# A nanobody against a GIY-YIG domain-containing protein

The target is a GIY-YIG domain-containing protein from Alphaproteobacteria.

Target sequence: MHQPSFVDIMTNKPRGTLYIGVTAELARRVSEHRLLQGRSFTARYNLDRLVWYEPHHAIELAIQRETSLKRYGRAWKIELIEKDNPDWNDLFENIL

Starting nanobody, numbered sequentially along the chain: EVQLVESGGGLVQAGGSLRLSCVASGITISGRFMAWYRQPPGNERDWVATIGRIKPKYADSVKGRFTVSRDNAKNTLYLQMNSLEPEDTATYYCWDGRERIWGQGTLVTVSS

The two are predicted to dock like this:
Amino acid sequence: MHQPSFVDIMTNKPRGTLYIGVTAELARRVSEHRLLQGRSFTARYNLDRLVWYEPHHAIELAIQRETSLKRYGRAWKIELIEKDNPDWNDLFENIL
Amino acid sequence: EVQLVESGGGLVQAGGSLRLSCVASGITISGRFMAWYRQPPGNERDWVATIGRIKPKYADSVKGRFTVSRDNAKNTLYLQMNSLEPEDTATYYCWDGRERIWGQGTLVTVSS
Repeated sequence: MHQPSFVDIMTNKPRGTLYIGVTAELARRVSEHRLLQGRSFTARYNLDRLVWYEPHHAIELAIQRETSLKRYGRAWKIELIEKDNPDWNDLFENIL
Repeated sequence: EVQLVESGGGLVQAGGSLRLSCVASGITISGRFMAWYRQPPGNERDWVATIGRIKPKYADSVKGRFTVSRDNAKNTLYLQMNSLEPEDTATYYCWDGRERIWGQGTLVTVSS
């Protein structure tokens, strides 16, 4: 049985630096970014706040969605986040 | 051993309502990241709703009609489905995000 995949957006602060990613294990991915000190972009820029996610039933669909979202202008990405999360709350507790 | 068992599916007329149950054993569901998915006949499994410690999220196709909730005393996750449409016909599955396990599913058939 295949497991769900997720497209997610991480940030360092409200309307800060946005990082779009795909994962099959959202809680683990977010935990790793919050704890890692290293050379990854998310660790280097303290991108440890999960502000948006979208489940997909297959990794291929999540990758297609991720690719599409990366082409959005910054303003549209912010609008997407604020539609469901206007206060830019860290959603990590919601996925534990 | 962790298990999820769905129930409450059946045949219902368009416009009707059903409440699905997912009884969990081997885990405590309080505050836990869980979801409902559905698989229409001949199609891939689609996300329906997610619940965790804060407000639930819903797929656009069910927003306003479906409500996910839980009863911690009964260790049971619910999906209240209102204003059902033939397009909601599917096998509905409960999913636990921590153990990453599926239930066996319960069939919902919505007739016109």

Every structure and outcome here is a computed prediction, and none should be taken as an experimental measurement.

## Trial 1: R53F

We begin with R53F, which is inferior by the score to the starting design, our incumbent. In CDR2, R53 lies against target E93 while its backbone hydrogen-bonds to target N94. With phenylalanine, the nanobody cannot be placed reliably. A positive side chain probably suits the neighboring acid better than a nonpolar ring does.

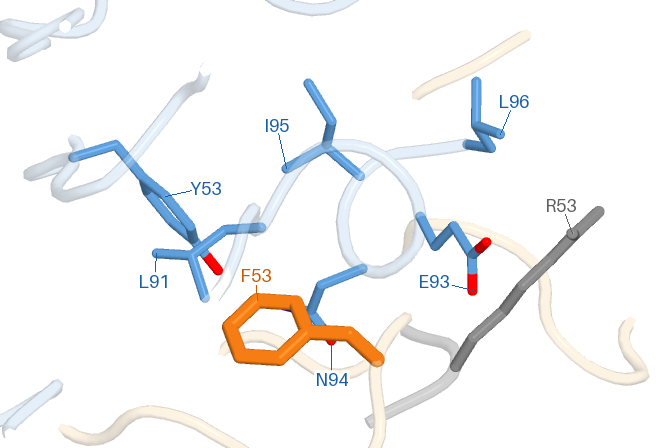
R53F overlaid on the incumbent's pose near target E93 and N94, with the old side chain gray, the new one orange and target residues blue. Each close-up shows one of several predicted models, with close polar atoms joined by dashes; the discussion ignores those that don't recur across predictions.

## Trial 2: R98Y/R100I

R98Y/R100I, in CDR3, is inferior by the score. R98 has no lasting contact, but R100 rests on target Q3 and E25, with a backbone hydrogen bond to the first and a salt bridge to the second. The variant's pose is uncertain. Isoleucine cannot form that salt bridge, which makes it the likelier culprit.

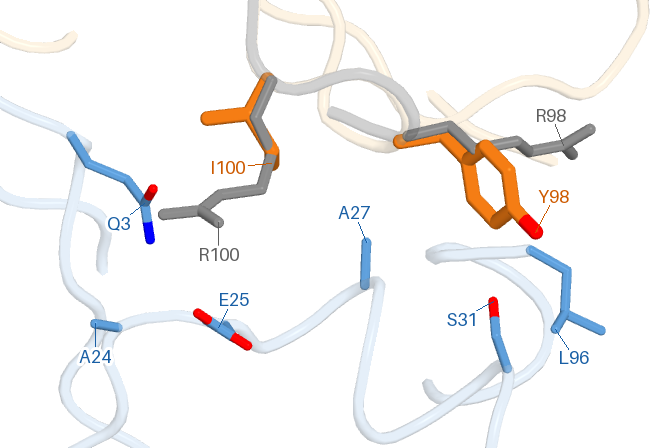
R98Y/R100I with target Q3, A24 and E25.

## Trial 3: R32K/K55M

By the score, R32K/K55M is superior, and it becomes the incumbent. In CDR1, either residue at 32 only grazes target L96. In CDR2, K55 merely brushes target D84 and N94, whereas M55 settles against target L91 and hydrogen-bonds through its backbone to N94.

Elsewhere, binder R53 gains a salt bridge to target E93 and binder D60 one to target K83, although binder K63 now brings a like charge near K83. Methionine meeting leucine is a plausible hydrophobic gain, but the two changes are not tested apart.

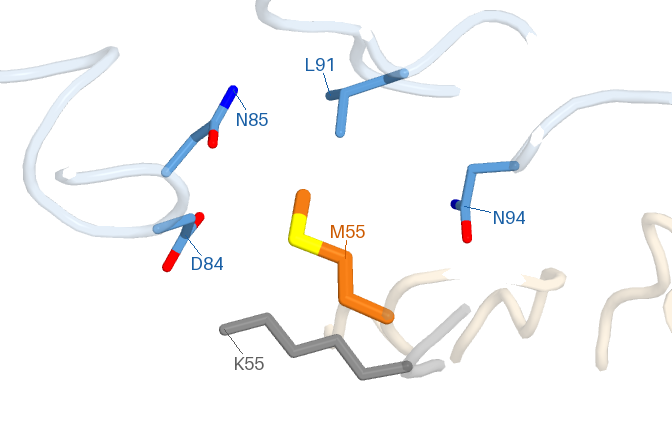
K55M with target D84, N85, L91 and N94.

## Trial 4: R53G/R100Y

The score rates R53G/R100Y far inferior. These arginines form salt bridges with target E93 and E25, respectively. Neither glycine nor tyrosine supplies the charge, and no dependable pose emerges. We may be removing two anchors at once.

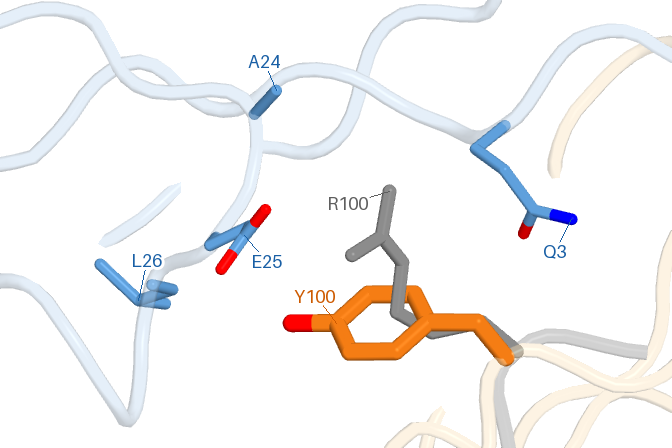
R100Y with target Q3, A24, E25 and L26.

## Trial 5: I54F/P56T

I54F/P56T proves superior by the score, so we carry both CDR2 changes forward. I54 touches only target N94. F54 keeps the backbone hydrogen bond there and also spreads across target L91 and E93, while binder M55 now reaches target Y53.

The broad ring seems to cover surface that isoleucine misses. Position 56 makes no steady contact before or after, though removing proline could let the loop adjust.

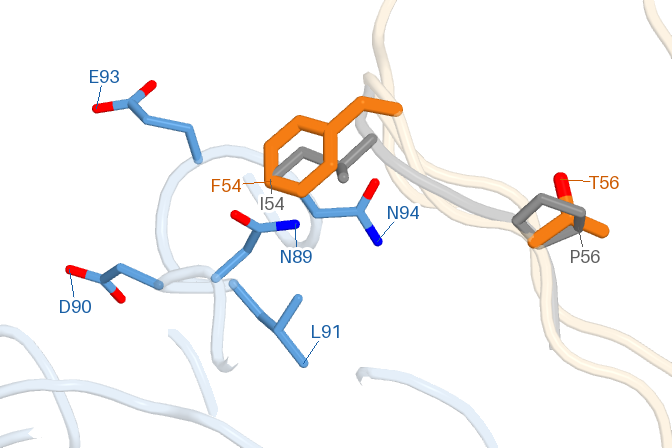
I54F/P56T with target L91, E93 and N94.

## Trial 6: F54I/M55P

With F54I/M55P, the design is far inferior by the score. In the incumbent, both residues touch target L91 and make backbone hydrogen bonds to target N94; the variant has no trustworthy placement. Isoleucine gives up the ring, while proline restricts the backbone and lacks an amide hydrogen. Either could unsettle the loop.

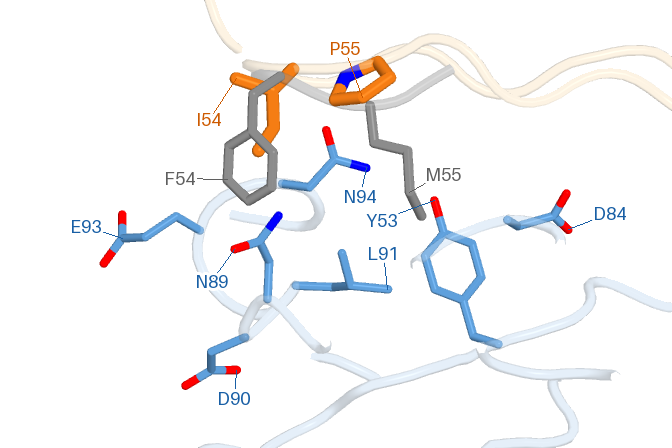
F54I/M55P with target Y53, L91, E93 and N94.

## Trial 7: F33N/R53K

F33N/R53K comes out far inferior by the score. F33, in CDR1, nestles among target F6, Y53 and I95 and bonds backbone to backbone with target L96. R53 pairs with target E93. The variant's pose is unresolved. Since lysine retains the charge, I suspect the small, polar asparagine in a hydrophobic site, but we cannot separate the two.

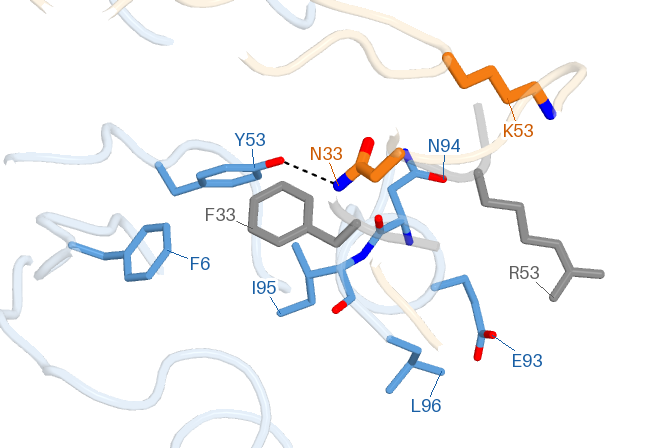
F33N/R53K with target F6, Y53, E93 and I95.

## Trial 8: F33Y/F54Y

F33Y/F54Y adds two hydroxyl groups and is far inferior by the score. Y33 keeps the contacts of F33. Y54 retains target E93 and the backbone bond to N94, but loses its packing on L91 and N94. In the framework, binder Y37 gains contact with target H57, and binder T50 loses a hydrogen bond to target Y53.

The poorer fit at 54 is one explanation; a hydroxyl among the nonpolar neighbors of 33 could also be costly.

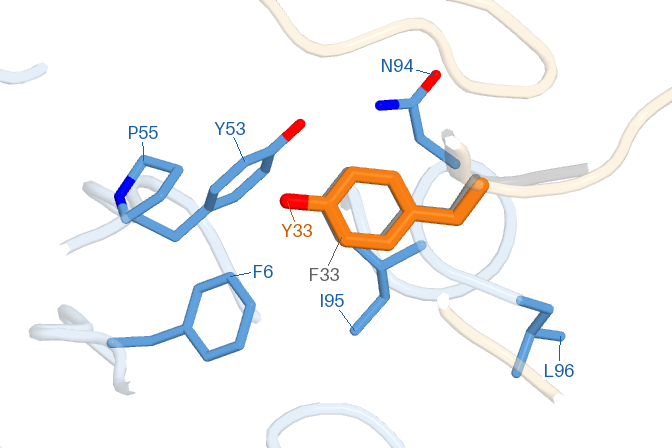
F33Y with target F6, Y53, I95 and L96.

## Trial 9: F54M/R100S

For F54M/R100S, the score says far inferior. M54 holds target N94 but lets go of L91 and E93. S100 only skims target P4, giving up the arginine's bonds to target Q3, A24 and E25.

The losses spread: binder R53 no longer forms its salt bridge, and binder W95 and W102 lose hydrogen bonds to target Q3 and H2. Both patches appear to loosen.

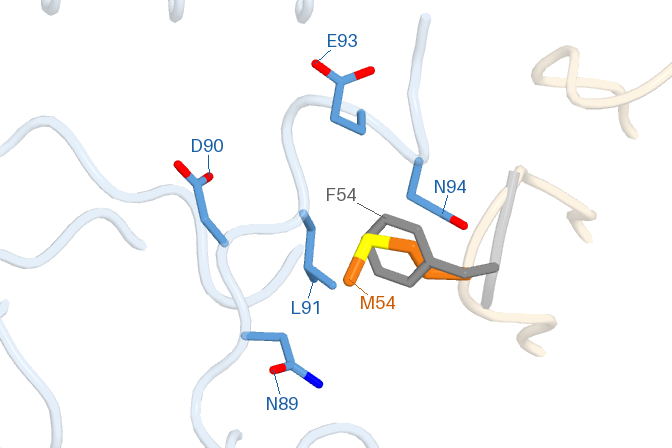
F54M with target L91, E93 and N94.

## Trial 10: F54L/M55F

F54L/M55F is far inferior to the incumbent by the score. F54 and M55 share target L91, with M55 also touching target Y53. The replacements remain hydrophobic, yet the complex cannot be modelled with confidence. Shape apparently matters here, and a rigid ring at 55 may not fit where flexible methionine does.

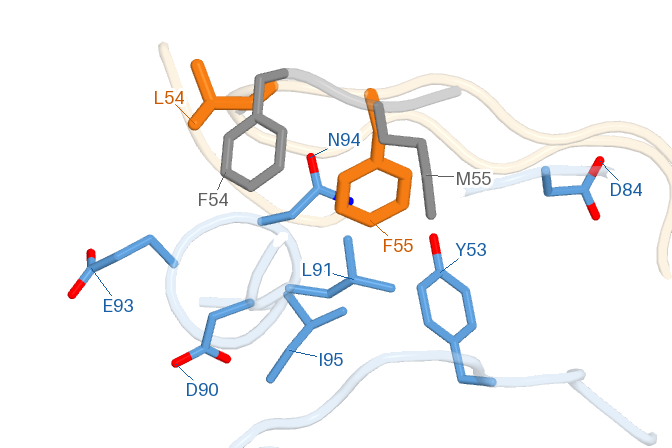
F54L/M55F overlaid on the incumbent's pose near target Y53, L91 and N94.

## Trial 11: F33W/I101V

Judged by the score, F33W/I101V is inferior. W33 keeps the phenylalanine's contacts, reaches target L26 and hydrogen-bonds to target Y53. However, binder T50 and M55 both lose their contacts with Y53, and in CDR3, V101 lacks the faint touch of I101 on target Q3. The larger ring may gain contacts at its neighbors' expense, though the valine could contribute too.

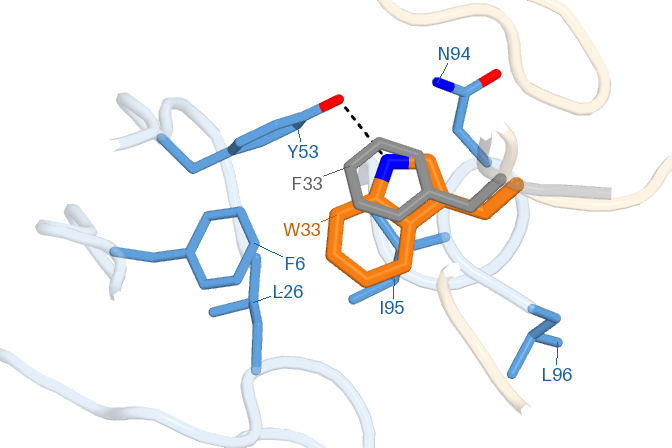
F33W with target F6, L26, Y53 and I95.

## Trial 12: M55F/R100F

The pair M55F/R100F is far inferior by the score. It replaces the methionine lying against target Y53 and L91 and the arginine paired with target E25. No convincing pose results, so either a poor fit at 55 or the missing charge at 100 could be responsible.

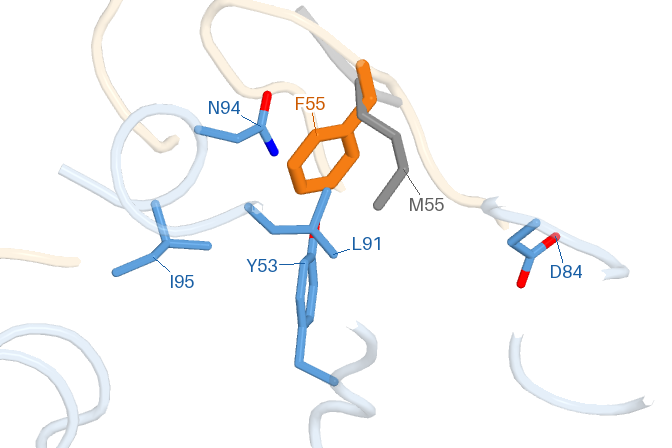
M55F overlaid on the incumbent's pose near target Y53, L91 and N94.

## Trial 13: G52K

A single CDR2 change, G52K, is far inferior by the score. G52 makes only glancing contact with target N94, yet lysine leaves the placement uncertain. There may be no room for a long side chain, or the loop may need glycine's backbone freedom.

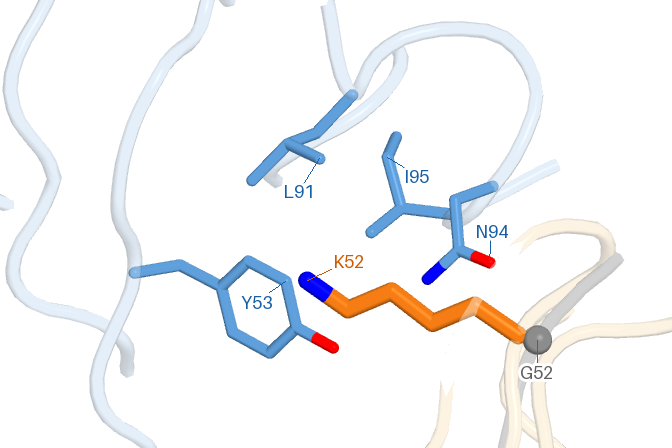
G52K overlaid on the incumbent's pose near target Y53, N94 and I95.

## Trial 14: G97A

G97A, in CDR3, is superior by the score and takes over as incumbent. Neither residue holds a contact with the target. Binder Y37 gains packing against target H57, while binder T50 loses its hydrogen bond to target Y53. That same exchange accompanies F33Y/F54Y, so the contacts do not explain the result. Alanine may steady the loop.

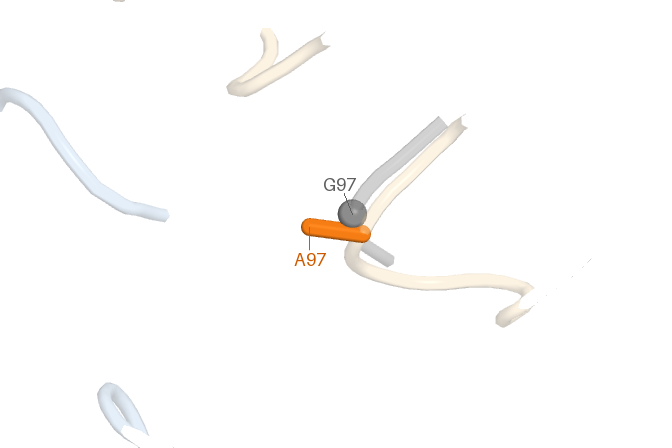
G97A, with no target residue close enough to be drawn.

## Trial 15: R53L/K57Y

The score places R53L/K57Y as far inferior. Besides R53's salt bridge with target E93, this change removes K57, a CDR2 residue that pairs with target D84, lies along target Y53 and hydrogen-bonds to its backbone. The variant has no reliable pose. Two neutral side chains are probably poor partners for these acids.

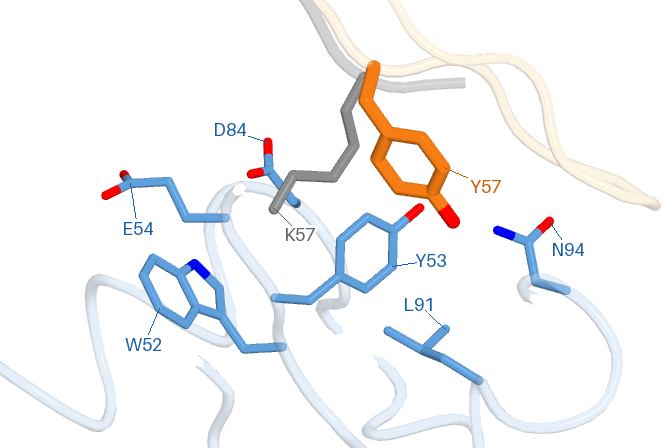
K57Y overlaid on the incumbent's pose near target Y53, E54 and D84.

## Trial 16: F54L

On its own, F54L is inferior by the score. Leucine keeps the packing and backbone bond at target N94 but misses L91 and E93, and a new salt bridge from binder K63 to target D84 does not compensate. Here we isolate position 54, and the result supports the idea that phenylalanine's reach matters.

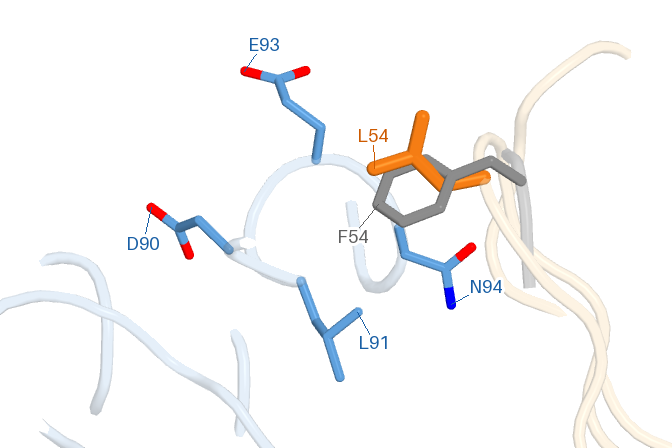
F54L with target L91, E93 and N94.

## Trial 17: F54E

F54E turns out far inferior by the score. The ring covering target L91, E93 and N94 gives way to an acid, and the pose becomes doubtful. Glutamate likely both sacrifices hydrophobic contact and repels target D90 and E93.

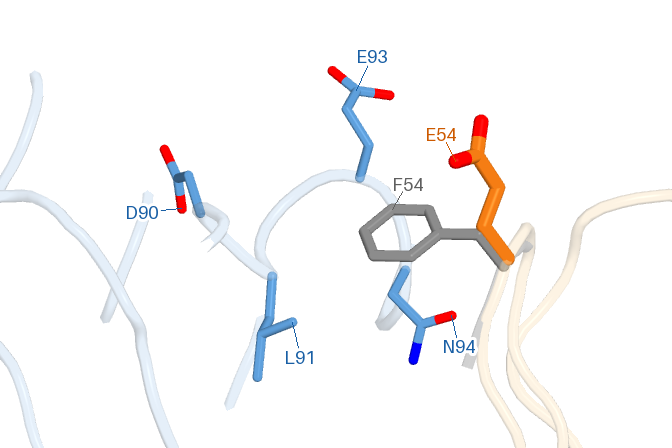
F54E overlaid on the incumbent's pose near target D90, L91 and E93.

## Trial 18: K57F/R100Y

By the score, K57F/R100Y is far inferior. K57 and R100 form salt bridges with target D84 and E25, which neither aromatic replacement can make. The nanobody finds no well-supported position, consistent with a need for positive charge at one site or both.

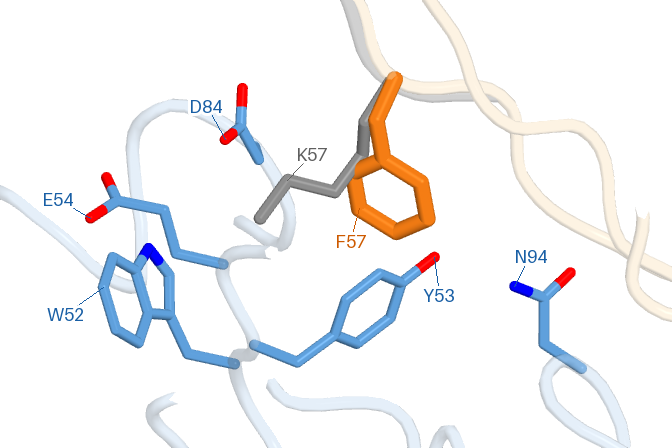
K57F overlaid on the incumbent's pose near target Y53, E54 and D84.

## The resulting design

The best design comes from trial 14 and carries R32K/I54F/K55M/P56T/G97A. It is far superior to the start by the score, and its predicted interface is moderately confident.

Final sequence: EVQLVESGGGLVQAGGSLRLSCVASGITISGKFMAWYRQPPGNERDWVATIGRFMTKYADSVKGRFTVSRDNAKNTLYLQMNSLEPEDTATYYCWDARERIWGQGTLVTVSS

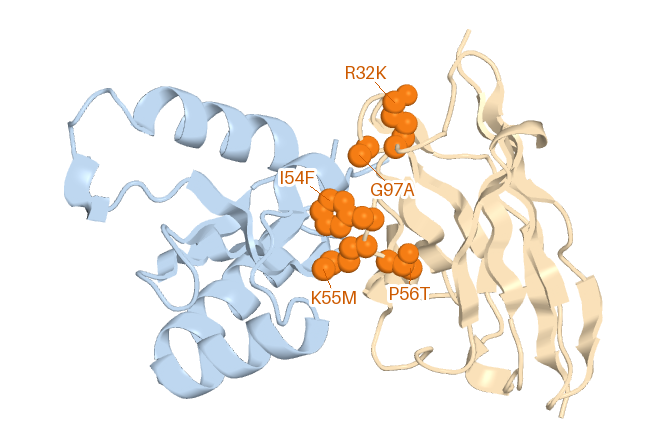
The whole complex, with the target pale blue, the binder pale orange and side chains that differ from the start as orange spheres.

## What this target wants

The predictions favor a closely fitted hydrophobic set: binder F33 against target F6, Y53 and I95, binder F54 across target L91, E93 and N94, and flexible binder M55 beside L91. Backbone hydrogen bonds tie binder positions 53 to 55 to target N94, and position 33 to target L96.

They also favor positive side chains facing the target's acids: binder R53 at E93, K57 at D84 and R100 at E25. The evidence is most direct for F54 and R53, since positions 33, 55, 57 and 100 only ever change alongside another residue.

Binder Y37, E44, R45, W47, W95 and W102 cover the target's N-terminal stretch and its P55 and H57, though no trial tests them. Off the interface, the predictions prefer alanine to glycine at binder position 97.

What the models discourage is removing those positive charges, putting lysine in place of binder G52, or replacing F54 with a smaller or acidic residue. With less certainty, they also disfavor polar or bulkier residues at 33, and proline or phenylalanine at 55.